Scientist: The target is a cysteinyl-tRNA synthetase class Ia DALR domain-containing protein from Steinernema, possibly just one domain of it: MTWLLKVFGYSDSEGECDKMELLMPYLQALSQFREGVRKSAIVSKEKAILKLCDDLRDEVLPELGVLLEDKDGQTSVKFVDPKELLRERELKKQAEAAKLAEKQKREKERQEKEAQKRVNPKDLFTKGPEAHLYSKFDERGVPTHMADGEEISEKKKKKLEKAYDLQKKNYEKAMAASASG

The starting design is a 74-residue minibinder: GKEEIKLAKKIIELFEKLENASEYFYDLIEETENPKDLDKGSIASDAYKIDERKKALKIMKQLLKTLEKEEAAQ

The predicted pose of the binder on its target:
């Protein structure tokens, strides 16, 4: 009956409305229903139901040209070109992956620097990457002779002593911080 | 056309999936003997609208049948 009213009673140029727009009120109702279910899933920590709600927005409706936008606790509905929507979402995924990769890189670098401070000064030269350059060490683990058996020059000895003292200082700070809790 | 019918069918399917999830939360509220341990206000709001959502689903199924008849007549 409604279709016949559009043909006979309202058959002006405005009666050419897109049949897809007839579905907009039901898409709006679906969107409101999804948002209510989604809020309940967050409160109750139901991850499977939350995933259903997110997949509806991100995977199911975009293939049909429907965009749901969640902003400030409200959800809006629009018709969009599926190709443009999928392209925009791919760009967002790439940006989020790049942010995560950078965050992980910074955390790994921070952990590596902290671990370096915890290297025992006795092991700095004896078990370090340059240990093969030396043949003898004193009681602290500081080199005294080169691999060929010659005594280390006074200039190099001062450099190694400086490096040892710095490592000892950092090590003692790191151990004190761990003991304090 | 065929695109409207496809979208209408999907809307009905998604309503039914969300209704199953909403009924789960309604049952959860009724089974809770100590409602202070549950944010009952937020969950109860969703469960309260069940009758209105079932009515919307019924109307949507009738609209789908109309769209299918119009497509078959063309």

Where does it sit?

Colleague: On a mostly helical surface, running from the target's K19 and M20 past Y26 and F33 to V43 and I49. The binder's first helix supplies most of the contacts, with others from a loop and the second helix. All structures and binding changes here are computed, not measured.

Scientist: What does A21I+F25T do to the binder?

Colleague: Predicted affinity falls sharply, and no reliable pose emerges. Originally, A21 touches the target's I49, while F25 lies against S40, A41, E46 and I49. Threonine probably cannot replace that broad ring, and isoleucine may crowd its neighbour.

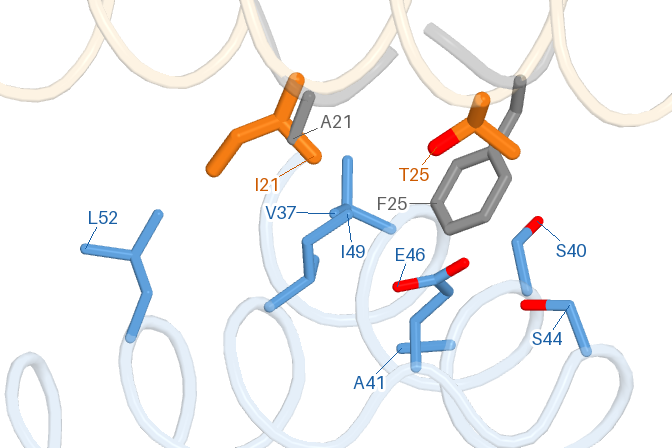
A21I+F25T on the earlier pose near target S40, A41, E46 and I49, with old side chains gray, new ones orange and target residues blue. Only one of the repeated predictions is pictured each time, with dashes for its possible hydrogen bonds; the description keeps to bonds found in a majority of the models.

Scientist: And E4K+E70L?

Colleague: Again predicted affinity falls a long way, with the binder's placement uncertain. Its E4 starts against the target's K19 and M20, and its E70 forms a salt bridge with that same lysine. The pair removes the bridge and brings in a positive charge that may repel the lysine.

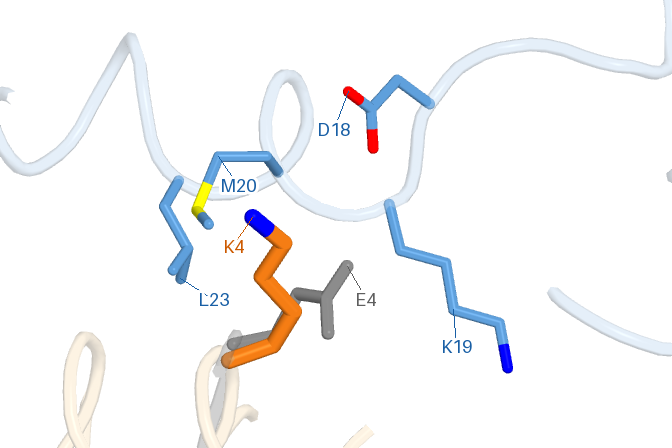
E4K on the earlier pose, beside target K19, M20 and L23.

Scientist: How about F15L+L18I?

Colleague: It brings a large fall in predicted affinity and no dependable pose. The binder's F15 covers the target's A29, L30 and F33, and L18 meets F33, R34 and V37. Both replacements are hydrophobic, so size and shape may matter here as much as greasiness.

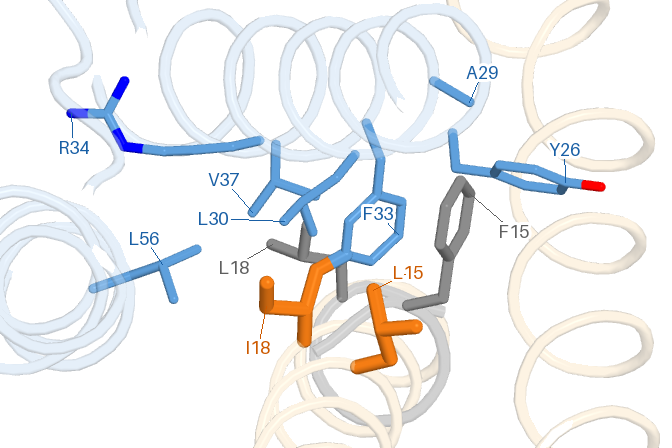
F15L+L18I near target A29, L30, F33, R34 and V37.

Scientist: What happens with E4Y+E19K?

Colleague: Predicted affinity rises greatly, making this the best design so far. Y4 keeps the contacts with the target's K19 and M20, adds E16, and hydrogen-bonds to K19. Tyrosine offers both a flat packing surface and a polar tip. The binder's new K19 rests on the target's F33, as glutamate did, and the binder's D46 now reaches V37. This comparison cannot divide the credit, and both mutations carry forward.

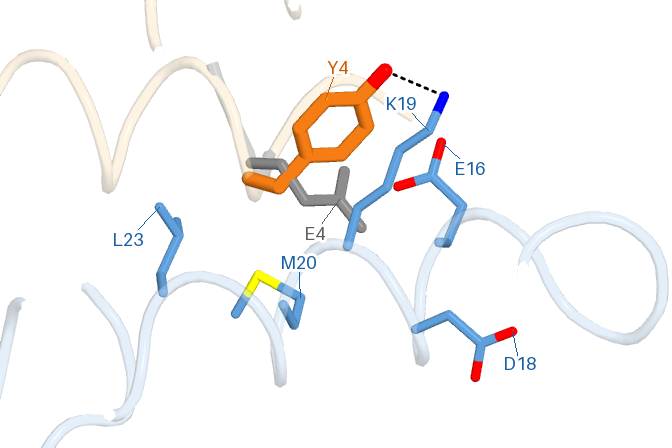
E4Y beside target E16, K19 and M20.

Scientist: On that background, what of D46M+M60W?

Colleague: Predicted affinity falls steeply, leaving no trustworthy pose. Beforehand, the binder's D46 sits against the target's G36 and V37, and M60 against Y26. Both replacements are larger, so either might overfill its space.

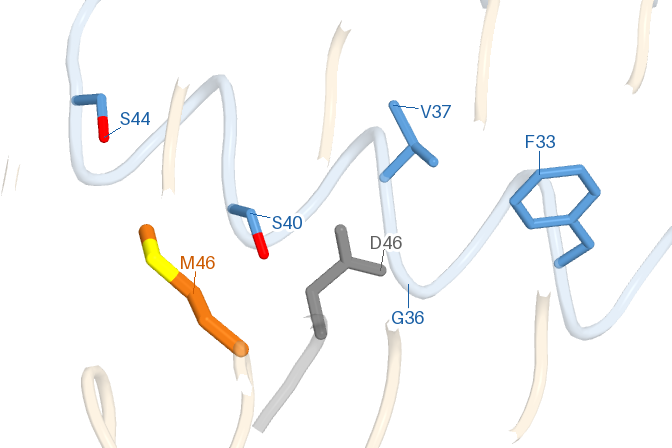
D46M near target G36, V37 and S40.

Scientist: What about F15L+L18G?

Colleague: The fall in predicted affinity is large, and the pose is unresolved. Glycine removes the side chain that meets the target's F33, R34, V37 and L56, and tends to loosen a helix. But this design shares F15L with the earlier pair, so losing the ring against A29, L30 and F33 could explain both.

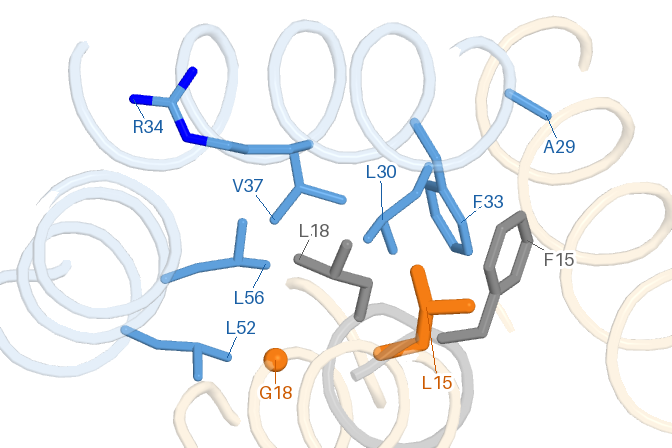
F15L+L18G on the earlier pose, near target L30, F33, R34, V37 and L56.

Scientist: And K19L+M60L in the binder?

Colleague: Predicted affinity rises, and this becomes the best design so far. L19 still contacts the target's F33, and L60 still contacts Y26, while the binder's L67 gains a contact with the target's K19. Leucine favors helices and plausibly fits well against these aromatic rings, though either mutation could be responsible. Both join Y4 from here on.

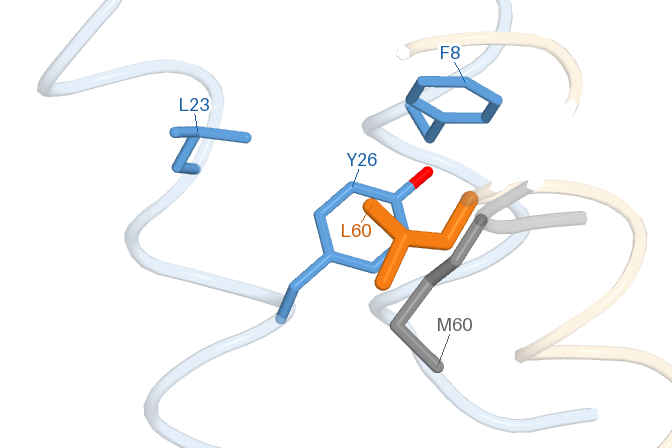
M60L near target F8, L23 and Y26.

Scientist: How does L18A+L38F fare?

Colleague: Predicted affinity falls heavily, with no convincing pose. Alanine is probably too short to stand in for the binder's L18 against the target's F33, R34 and V37. The binder's L38 is a loop residue without a lasting target contact, although phenylalanine there might disturb the fold.

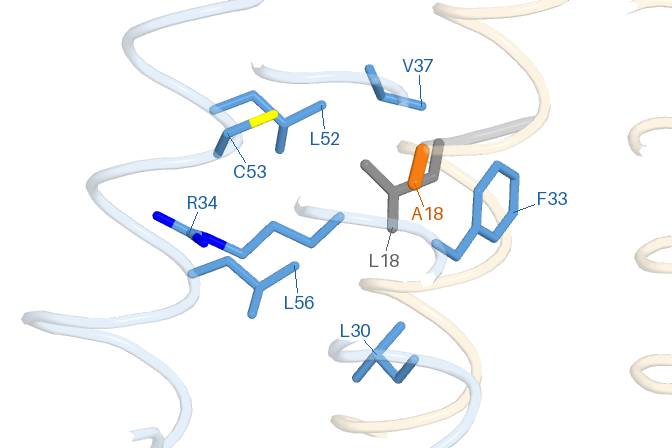
L18A on the earlier pose, facing target F33, R34 and V37.

Scientist: What does L38A+L63Y give?

Colleague: A fall in predicted affinity, clear but less severe. The binder's position 38 stays away from the target with either residue. At 63, leucine lies against the target's Y26, whereas tyrosine meets L23 instead. Giving up Y26 may be the cost, but an effect of alanine on the loop remains possible.

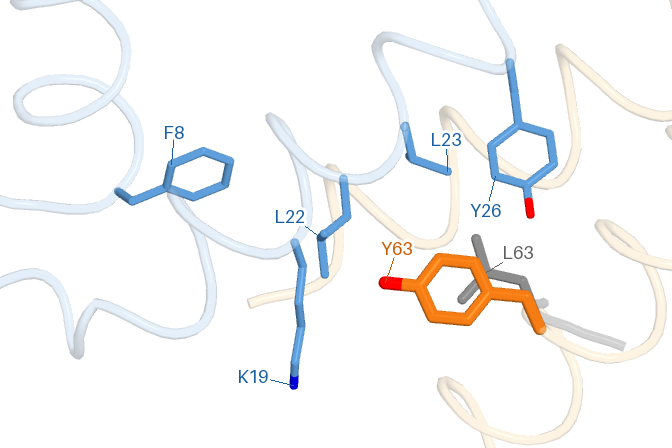
L63Y near target L23 and Y26.

Scientist: And L7Q+A56T?

Colleague: Predicted affinity falls far, and the binder has no settled placement. Its L7 nestles among the target's M20, L23, L27, L64 and V66, while A56 only grazes Y26. Burying a polar amide in that hydrophobic pocket is the likelier problem, though threonine also suits a helix less than alanine does.

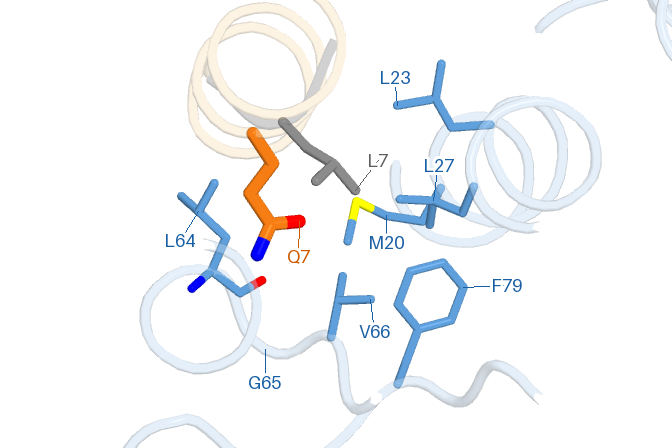
L7Q on the earlier pose, among target M20, L23, L27, L64 and V66.

Scientist: What if two starting residues return, with L19E+L60M?

Colleague: There is a large fall in predicted affinity, and no reliable pose. The mutations replace the leucines against the target's F33 and Y26. This sequence differs from the E4Y+E19K design only in having glutamate at binder position 19, which suggests that glutamate is a liability there and that Y4 alone is not enough. The starting design does find a pose with E19, though, so the contacts don't fully explain it.

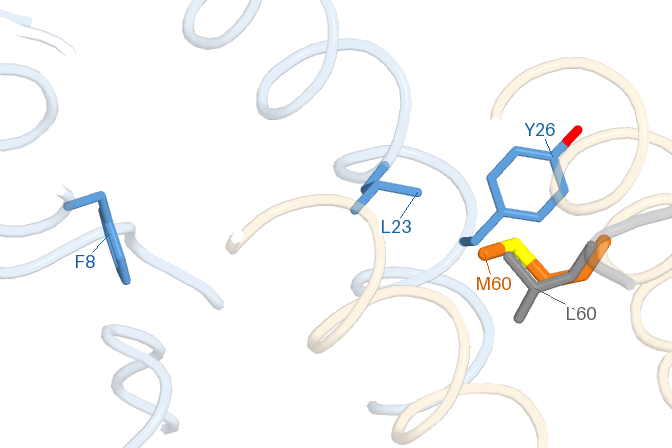
L60M near target F8, L23 and Y26.

Scientist: What comes of G1Y+D39I?

Colleague: Predicted affinity falls substantially. The binder's G1 just brushes the target's E16, and tyrosine there makes no persistent contact. D39 rests on the target's V43, which isoleucine only skims. Such small contact changes hardly account for the result, though aspartate may help shape the binder's loop.

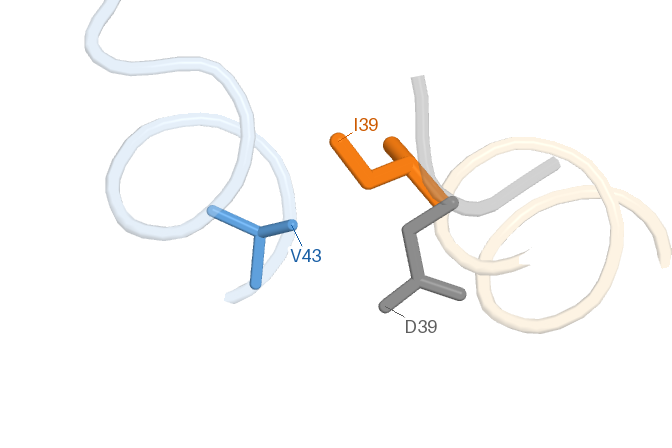
D39I beside target V43.

Scientist: How about Y24F+S42A?

Colleague: Predicted affinity is essentially unchanged, so neither mutation is kept. F24 loses the tyrosine's hydrogen bond to the target's E46 but still lies against E46 and I49. Binder position 42 only grazes the target's S40 either way, and the binder's I43 picks up V43. The hydrogen bond looks dispensable, unless other changes offset its loss.

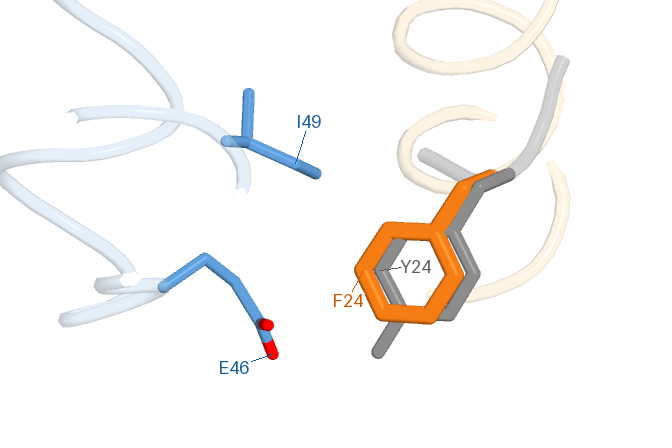
Y24F beside target E46 and I49.

Scientist: And A56H+L60F?

Colleague: Predicted affinity holds about level, and the best design so far stays. F60 meets the target's Y26 as leucine does, and position 56 swaps a light touch on Y26 for one on A29. The binder's E3 gains the target's F8, while L67 loses the target's K19. There seems to be room for a ring at 60, without net benefit in this pair.

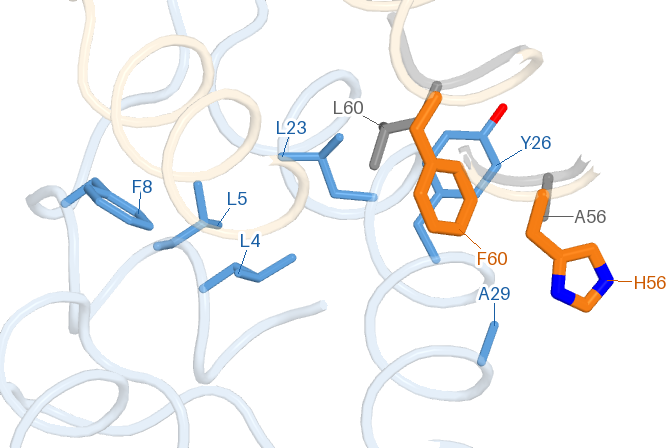
A56H+L60F near target F8, Y26 and A29.

Scientist: What does Y4F+Q62Y do?

Colleague: Predicted affinity falls markedly. F4 keeps the target's K19 and M20 and adds L23, but loses E16 and the hydrogen bond to K19. Binder position 62 has no stable target contact before or after. Elsewhere, F25 gains the target's S44, while D39 loses V43 and L63 loses Y26. The missing hydroxyl is a plausible cause, though Q62Y cannot be excluded.

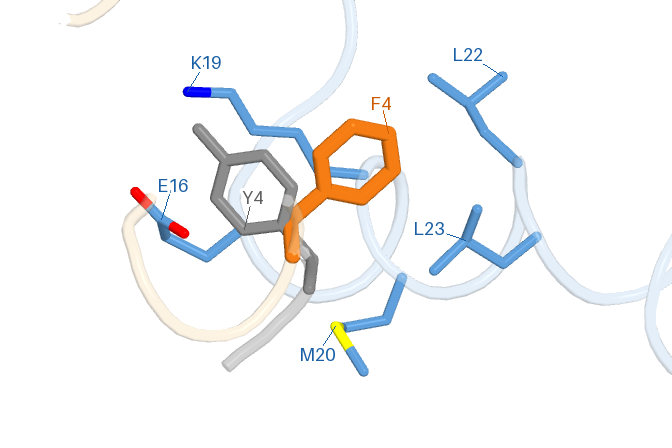
Y4F near target E16, K19, M20 and L23.

Scientist: Which design is best overall?

Colleague: The one carrying E4Y+E19L+M60L relative to the start. Its predicted affinity is far higher, and its interface is modelled with confidence: GKEYIKLAKKIIELFEKLLNASEYFYDLIEETENPKDLDKGSIASDAYKIDERKKALKILKQLLKTLEKEEAAQ

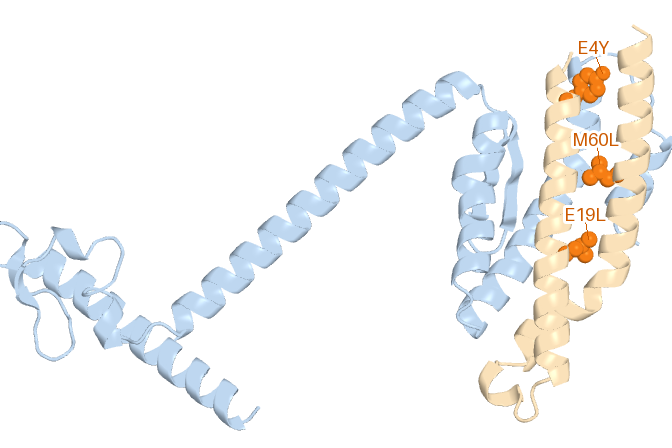
The whole final complex, with the target pale blue, the binder pale orange and side chains that differ from the start as orange spheres.

Scientist: So what does this target want from a binder?

Colleague: The predictions favor a long hydrophobic stripe on the first helix. Binder L7 fills the pocket around the target's L23 and L27, F15 and L18 flank F33, and a small A21 and aromatic F25 meet I49. I11 and L14 complete the stripe, though neither is varied here. At one end, tyrosine at 4 combines packing with a hydrogen bond to the target's K19. At the other, tyrosine or phenylalanine serves at 24.

They also favor leucine at binder position 19 against the target's F33, with lysine apparently preferable to glutamate. Against the target's Y26, they favor leucine at 63 and leucine or phenylalanine at 60.

They disfavor designs that shrink the core side chains or make them polar, put a positive charge beside the target's K19, or replace the binder's D39 or D46 with hydrophobic residues. Because the mutations come in pairs, most of these single-position preferences remain inferences.